# Nanobody replacements against an Actinokineospora anti-sigma factor antagonist

Target, the anti-sigma factor antagonist from Actinokineospora: MNNEPVTATVERGEGRVVVRVSGEVDMATAPVLAEALDRAFTGGDPARVVVDLTGVSFFASSGLALLAQTSARARDTDTDVVVVVAPGGPTERAITVTSMDRSIRVVHDLAGATSDSA

Starting nanobody, numbered sequentially along the chain: QVQLVESGGGLVQAGDSLRLSCAASGLTSSIFVMGWFRQAPGREREFVASIIGDIILGYGTDSVKGRFAISRDNAKNTMYLQMNSLKPEDTAVYYCAAIRFGYPVGEYDYWGQGTQVTVSS

Backbone model:
Amino acid sequence: MNNEPVTATVERGEGRVVVRVSGEVDMATAPVLAEALDRAFTGGDPARVVVDLTGVSFFASSGLALLAQTSARARDTDTDVVVVVAPGGPTERAITVTSMDRSIRVVHDLAGATSDSA
Amino acid sequence: QVQLVESGGGLVQAGDSLRLSCAASGLTSSIFVMGWFRQAPGREREFVASIIGDIILGYGTDSVKGRFAISRDNAKNTMYLQMNSLKPEDTAVYYCAAIRFGYPVGEYDYWGQGTQVTVSS
């Protein structure tokens, strides 16, 4: 059905935080993701924040604004941010169309997000 | 209806600076993506920079990063591209573009007519 809620969970461990998102990200649901991202940055000063968007089925410009804000915050706090997207999915398309992947690190699976690849 | 009008292009010498403007009308929200593209003769259109509201999303190639700066004045509904240390390779028609609000982000929906920037040595 078309009313599946957006969810955003925060998991902490080993100096990193994983924010896992599923559902539709638009202007009405973006506050859920924003709150989760804020919690990720304000608890424990993690060395890395991983934003797992592989479960996102719809990604509007409000989602891009949040990723941009997250990237800026990471730079100000010396935090590494990595975004995980499903190949060919709506989030990857949005990031590549706007070339945001040149400003934020994007990988296709969580294993790539937890390594210090060059 | 959305209309984008670029201005500020012209003929300059290598090393000069130039500021492009894109006046937008018919936009219904400040939460949408705008961008600059450029196209030199015989080349494919190239992404230069993008912004949402006053938040920079990204810059194109390494050759523009650090020399060009995108910004937006939401009160005037105008986007800018400050181009410093211009090189002959920056010669191109520069286009303003925007992504439609409220839809999944997939491509730029609106385009301006372009403004010519020519950089001579």
């Amino acid at each position: 059905m078309n009313n599946e809620p957006v969810t955003a969970t925060v998991e902490r461990g080993e100096g990193r935080v994983v924010v896992r998102v599923s559902g539709e990200v638009d202007m009405a649901t973006a506050p859920v993701l924003a709150e989760a991202l804020d919690r990720a940055f304000t608890g424990g000063d993690p060395a890395r924040v991983v934003v797992d968007l592989t479960g996102v089925s719809f990604f509007a410009s409000s989602g891009l604004a949040l990723l941009a804000q997250t990237s800026a915050r990471a730079r100000d706090t010396d935090t590494d941010v990595v975004v995980v997207v499903a190949p060919g999915g709506p989030t990857e398309r949005a990031i590549t169309v706007t070339s945001m992947d040149r400003s934020i690190r994007v990988v296709h699976d969580l294993a790539g997000a937890t390594s210090d690849s060059a | 209806q959305v209309q984008l009008v670029e201005s500020g292009g012209g003929l300059v010498q290598a090393g000069d600076s130039l500021r492009l403007s894109c006046a937008a009308s018919g936009l219904t929200s400040s939460i949408f993506v705008m961008g600059w593209f450029r196209q030199a003769p015989g080349r494919e259109r190239e992404f230069v920079a993008s912004i949402i509201g006053d938040i920079i999303l990204g810059y194109g190639t390494d050759s523009v990063k650090g020399r060009f700066a995108i910004s937006r004045d939401n009160a005037k509904n105008t986007m800018y591209l400050q181009m410093n240390s211009l090189k002959p390779e920056d010669t191109a028609v520069y286009y303003c573009a925007a992504i439609r609000f409220g839809y999944p982000v997939g491509e730029y929906d609106y385009w301006g007519q372009g403004t010519q920037v020519t950089v001579s040595s």

None of these binders has been made or assayed; all structures and binding effects are computed.

## Mutant 1: I to L at position 52

Summary: I to L at position 52 and predicted binding. Direction: essentially none. In CDR2, I52 rests against target A65, and leucine reaches L64 as well. The two equally sized hydrophobic residues appear interchangeable here. The starting design remains the baseline, the best design so far.

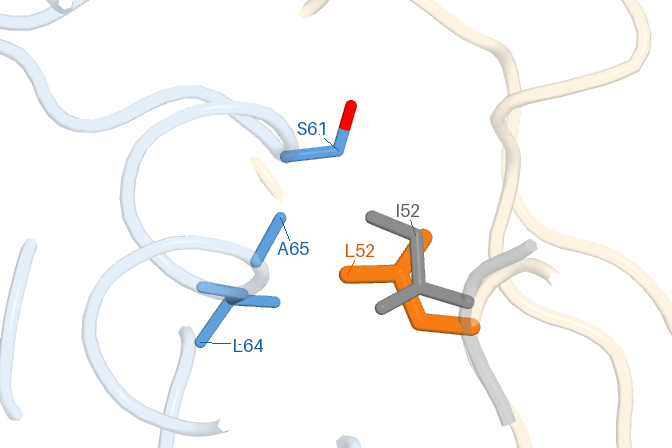
I to L at position 52, with the old side chain gray, the new one orange, and target S61, L64 and A65 blue. Throughout, dashed lines are the polar contacts of just the one model drawn; a bond that most other predictions lack is treated as absent in the text.

## Mutant 2: V to I at position 105

Computed for V to I at position 105: tighter binding. This CDR3 residue meets target S61, L64 and A94 both before and after, so the extra carbon probably fills the same largely nonpolar site better. Elsewhere, binder F32 gains target A65 and binder F101 leaves target M27. This mutant becomes the baseline.

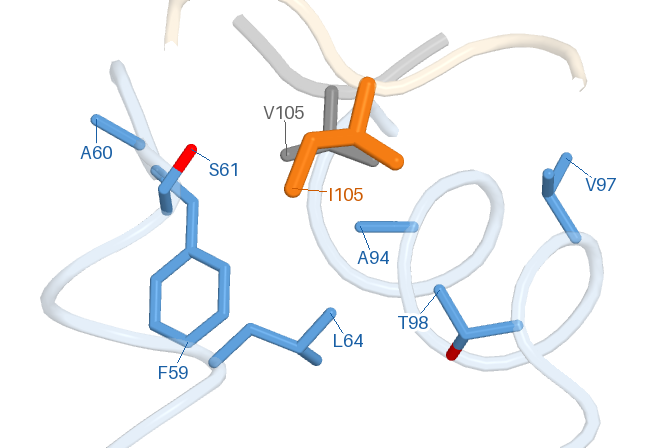
V to I at position 105, with target S61, L64 and A94.

## Mutant 3: I to L at position 105

When I to L at position 105 enters the baseline, predicted binding declines sharply. I105 sits against target S61, L64 and A94, whereas the leucine mutant cannot be placed reliably. Size is unchanged, suggesting that the site prefers branching next to the backbone, as in valine and isoleucine. I105 stays.

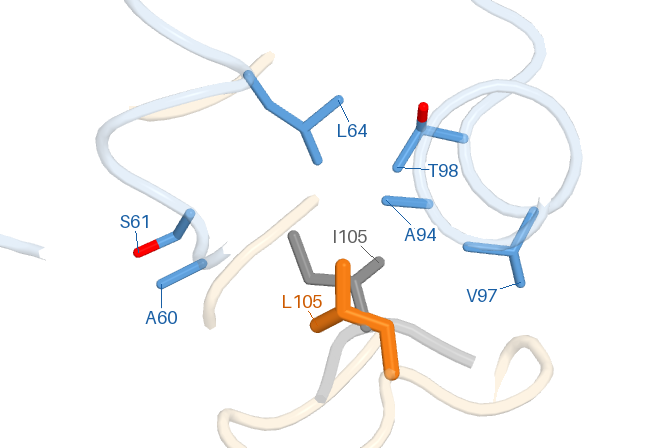
I to L at position 105, with target S61, L64 and A94.

## Mutant 4: F to G at position 32, Y to I at position 108

The sequence containing both replacements is predicted to bind far more loosely. In CDR1, F32 covers target S61, L64 and A65, while glycine only grazes S61. In CDR3, I108 keeps tyrosine's contact with target V97. Binder F101 regains target M27, but binder G106 loses its backbone hydrogen bond to target R93. Either missing ring could matter, and neither replacement is kept.

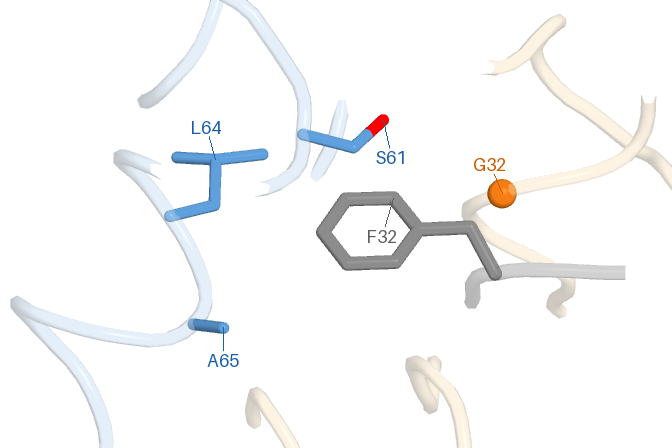
F to G at position 32, with target S61, L64 and A65.

## Mutant 5: G to T at position 58

Introduced into this binder, G to T at position 58 severely impairs modelled binding. G58 in CDR2 skims target S99 and R102, and threonine presses against S99. Binder I56 gains target A68, while binder L57 loses target M100. A side chain here may displace the neighbouring leucine. G58 stays.

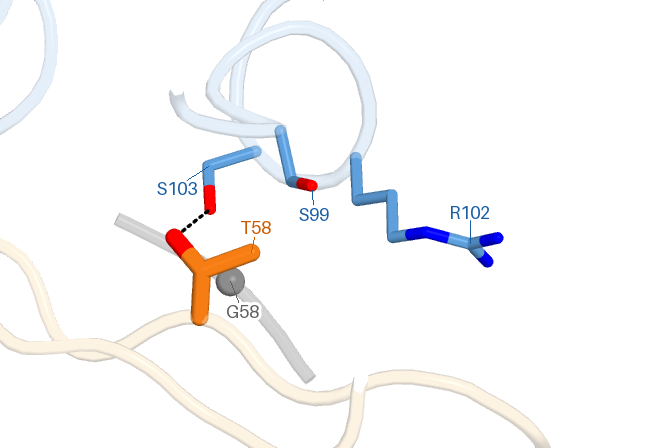
G to T at position 58, with target S99, R102 and S103.

## Mutant 6: G to Y at position 102, Y to L at position 108

Should these replacements be adopted, the target is expected to be held much more weakly. In the baseline, the G102 backbone hydrogen-bonds to target S61, and Y108 lies against target V97. The mutant has no dependable bound arrangement. Crowding at 102 and loss of the ring at 108 are both plausible causes, and the pair is dropped.

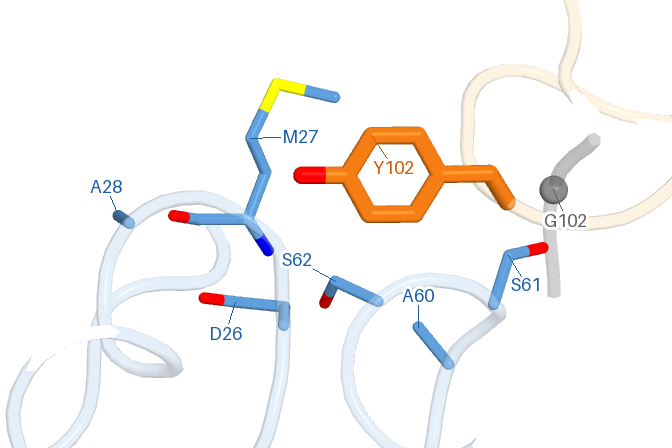
G to Y at position 102, overlaid on the earlier design's pose, with target M27, A60 and S61.

## Mutant 7: F to D at position 101, Y to W at position 103

Summary: these two CDR3 replacements and predicted binding. Direction: essentially none. Binder F101 leans on target S61 and binder Y103 on target F58. Their successors touch lightly: aspartate at target M27 and S61, tryptophan at target F58, F59 and A60.

Binder I105 gains target A60 and a backbone-to-backbone hydrogen bond with F59, and binder I52 gains target S61. Binder F32, however, leaves target S61, L64 and A65. Gains and losses seem to cancel, and the baseline stands.

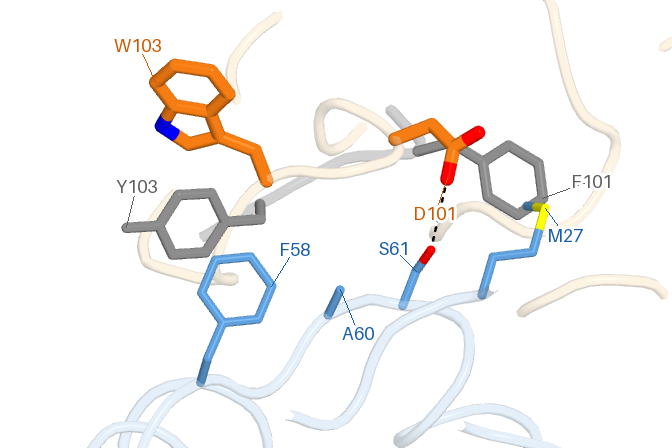
F to D at position 101 and Y to W at position 103, with target M27, F58, A60 and S61.

## Mutant 8: L to F at position 57, Y to I at position 103

Computed for this pair: much weaker binding. In CDR2, F57 keeps the backbone hydrogen bond to target S103 but loses leucine's packing against T98 and M100. Binder I103 gives up target F58 and merely brushes A60. New contacts from binder I52, I56 and F101 to target M100, A68 and S62, respectively, apparently cannot compensate. The pair is dropped.

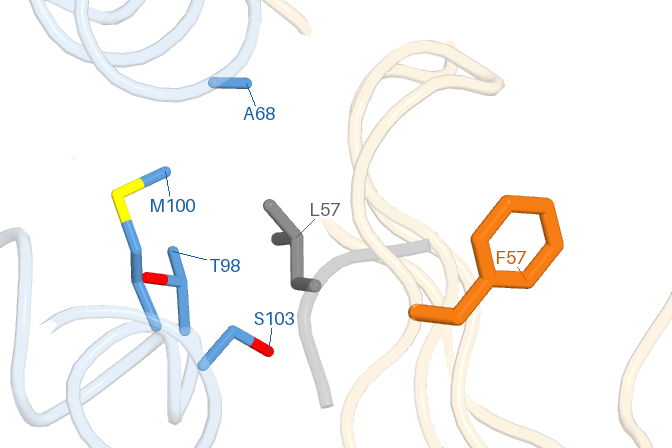
L to F at position 57, with target A68, T98, M100 and S103.

## Mutant 9: L to F at position 57

When L to F at position 57 enters the baseline alone, predicted binding declines steeply. The ring meets target A68, M100 and I104 but not T98, and the backbone bond to S103 persists. Two other hydrogen bonds disappear: binder S50 to the target T98 backbone, and binder G106 to target R93. The larger side chain may push the interface out of alignment, and could alone account for mutant 8. L57 stays.

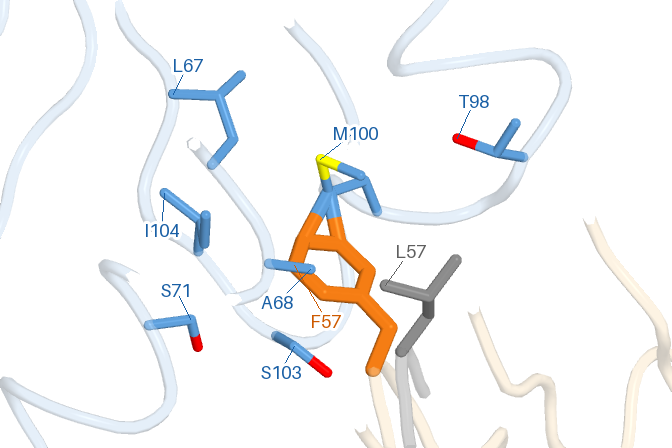
L to F at position 57, with target A68, T98, M100 and I104.

## Mutant 10: I to Y at position 52, L to V at position 57

The sequence containing these CDR2 replacements binds far more loosely in the model. In this baseline, I52 only brushes target A68, while tyrosine settles on A65. Binder V57 retains target M100 and the backbone bond to S103 but misses T98. Valine may be too short or tyrosine too bulky, and neither is kept.

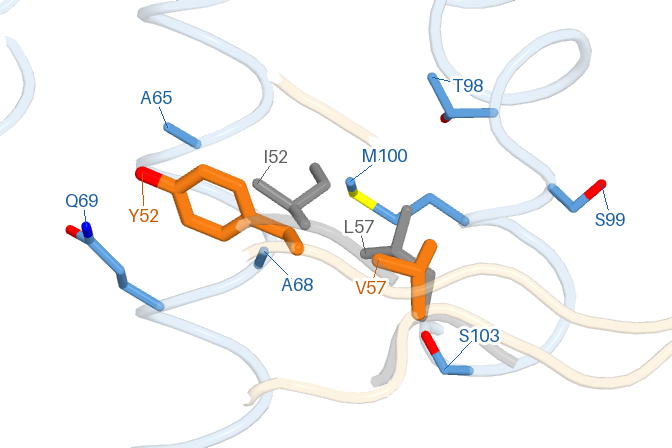
I to Y at position 52 and L to V at position 57, with target A65, T98 and M100.

## Mutant 11: Y to V at position 108

Introduced on its own, Y to V at position 108 greatly impairs predicted binding. Y108 rests on target V97, but with valine no trustworthy complex emerges. A small branched side chain probably cannot replace the ring's broad face. Y108 stays.

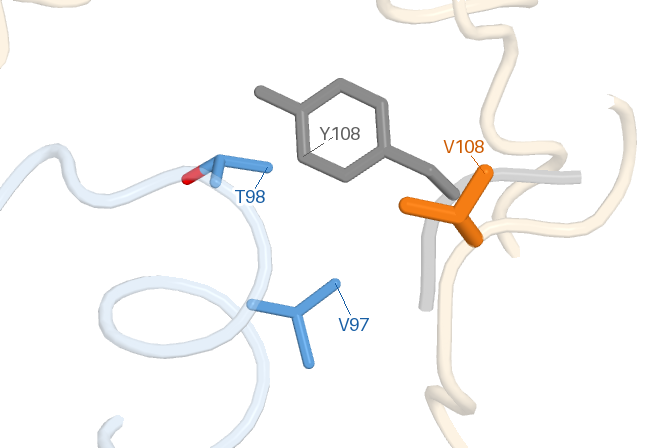
Y to V at position 108, with target V97 and T98.

## Mutant 12: Y to D at position 59, Y to G at position 108

Should both be adopted, the target is predicted to be held far more weakly. In the baseline, Y59 of CDR2 grazes target R102, and Y108 covers target V97. Aspartate could in principle pair with that arginine, but the mutant's placement is too uncertain to tell. Removing the ring at 108 may explain the loss, although it is not isolated here. The baseline stands.

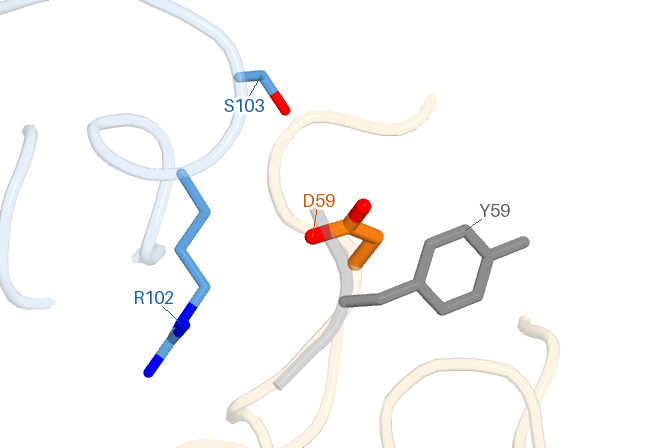
Y to D at position 59, with target R102 and S103.

## Mutant 13: Y to M at position 108

Summary: Y to M at position 108 and predicted binding. Direction: steeply downward. Methionine is long and hydrophobic, yet putting it in place of the ring beside target V97 leaves no reliable binding geometry. The site seems to need a flat, rigid group. Y108 stays.

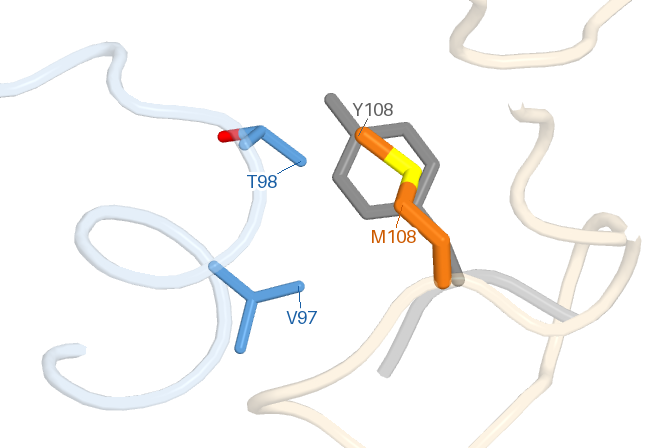
Y to M at position 108, overlaid on the earlier design's pose, with target V97 and T98.

## Mutant 14: F to M at position 32, Y to F at position 108

Computed for this pair: roughly unaltered binding. Binder F108 keeps target V97, suggesting that the ring matters more than the hydroxyl. Binder M32 gives up target S61, L64 and A65 and finds no lasting partner. Possibly offsetting this, binder F47 gains target T98, binder F101 gains target M27, and binder D62 forms a salt bridge with target R102. The baseline is unchanged.

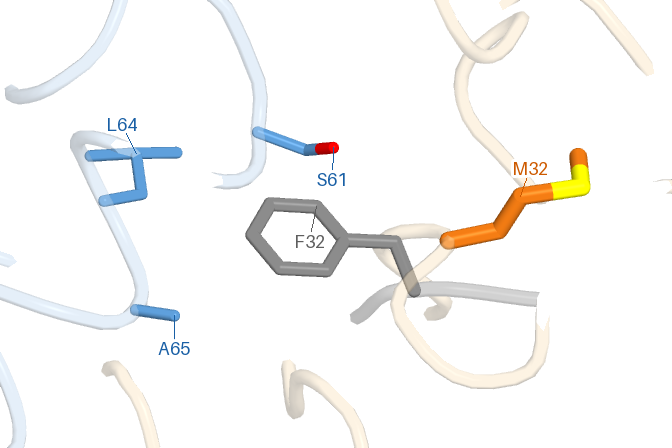
F to M at position 32, with target S61, L64 and A65.

## Mutant 15: F to Y at position 32, G to D at position 106

When these replacements enter the baseline, predicted binding improves. In CDR3, D106 keeps glycine's backbone hydrogen bond to target R93 and adds a salt bridge to it. Binder Y32 makes no persistent contact, releasing target S61, L64 and A65. Binder I31 gains target S62, binder F101 gains target M27, and binder I105 trades target S61 for A60. Charge pairing is a plausible cause, but neither replacement is tried alone. Both join the baseline.

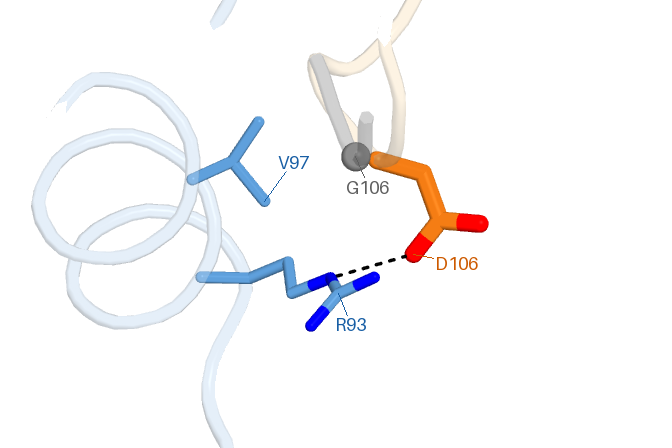
G to D at position 106, with target R93 and V97.

## Mutant 16: I to N at position 31, I to V at position 52

The sequence containing this pair is predicted to bind more tightly. In CDR1, N31 exchanges isoleucine's packing against target S62 for a backbone hydrogen bond to S61. Binder V52 keeps target A65 and releases S61. Binder L57 gains target L64, while binder V33 and I55 lose target T98 and A68, respectively. The changes may together let the loops settle better against this target helix. Both are carried forward.

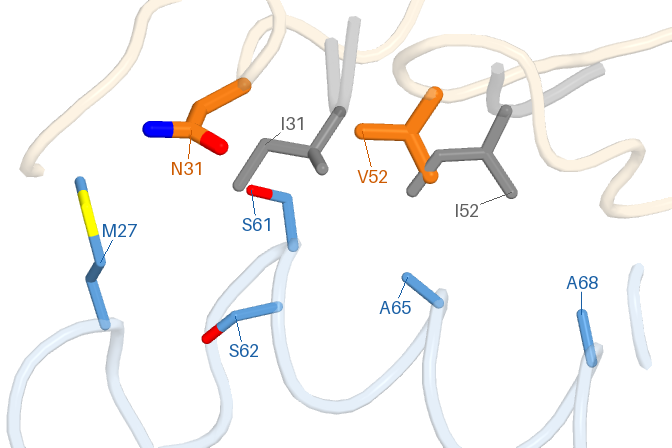
I to N at position 31 and I to V at position 52, with target S61, S62 and A65.

## Mutant 17: D to G at position 54, Y to S at position 103

Introduced into this binder, these replacements impair computed binding. Position 54 in CDR2 has no stable target contact in either form, and binder position 103 only skims target F58 before and after. Binder N31 even gains target M27, and binder I105 regains target S61. The contacts do not explain the decline, and the pair is dropped.

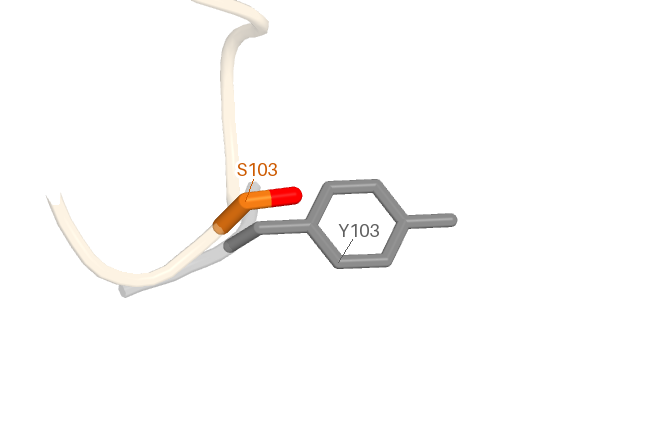
Y to S at position 103, with no target residue near enough to draw.

## Final design

The best design is mutant 16: QVQLVESGGGLVQAGDSLRLSCAASGLTSSNYVMGWFRQAPGREREFVASIVGDIILGYGTDSVKGRFAISRDNAKNTMYLQMNSLKPEDTAVYYCAAIRFGYPIDEYDYWGQGTQVTVSS

It carries I to N at position 31, F to Y at position 32, I to V at position 52, V to I at position 105 and G to D at position 106. Its predicted binding is far better than the start's, with moderate confidence in the modelled interface.

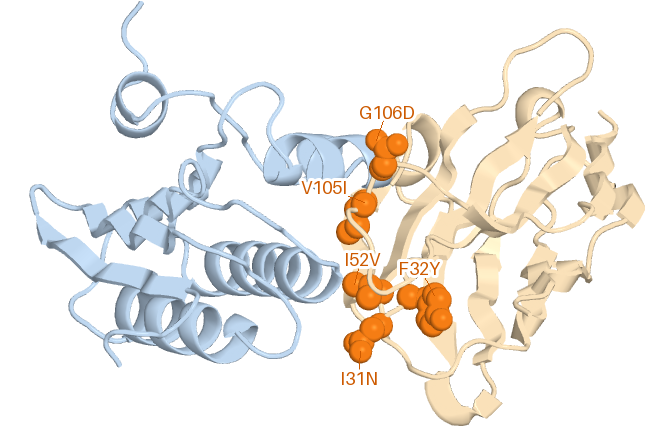
The whole final complex, with the target pale blue, the binder pale orange, and side chains that differ from the start as orange spheres.

## What this target wants from a binder

In CDR3, the predictions favor isoleucine at 105 against target A60, A94 and V97, and an aromatic ring at 108 over target V97. Binder P104 meets target F58. Aspartate at 106 complements target R93, although its benefit is seen only alongside binder Y32.

In CDR2, they favor leucine at 57 against target L64, T98 and M100, glycine at 58, and a modest aliphatic residue at 52 beside target A65. Binder N31, favored together with V52, supplies a backbone hydrogen bond to target S61. The other contacts come from binder residues never varied: V33 with target S61, F47 with target S99, S50 with the target T98 backbone, and I55 with target A65 and Q69.

The predictions argue against leucine at 105, phenylalanine at 57, threonine at 58 and every nonaromatic residue tried at 108. At the nonpolar sites, they favor a side chain of matching shape over one that is simply larger or more hydrophobic.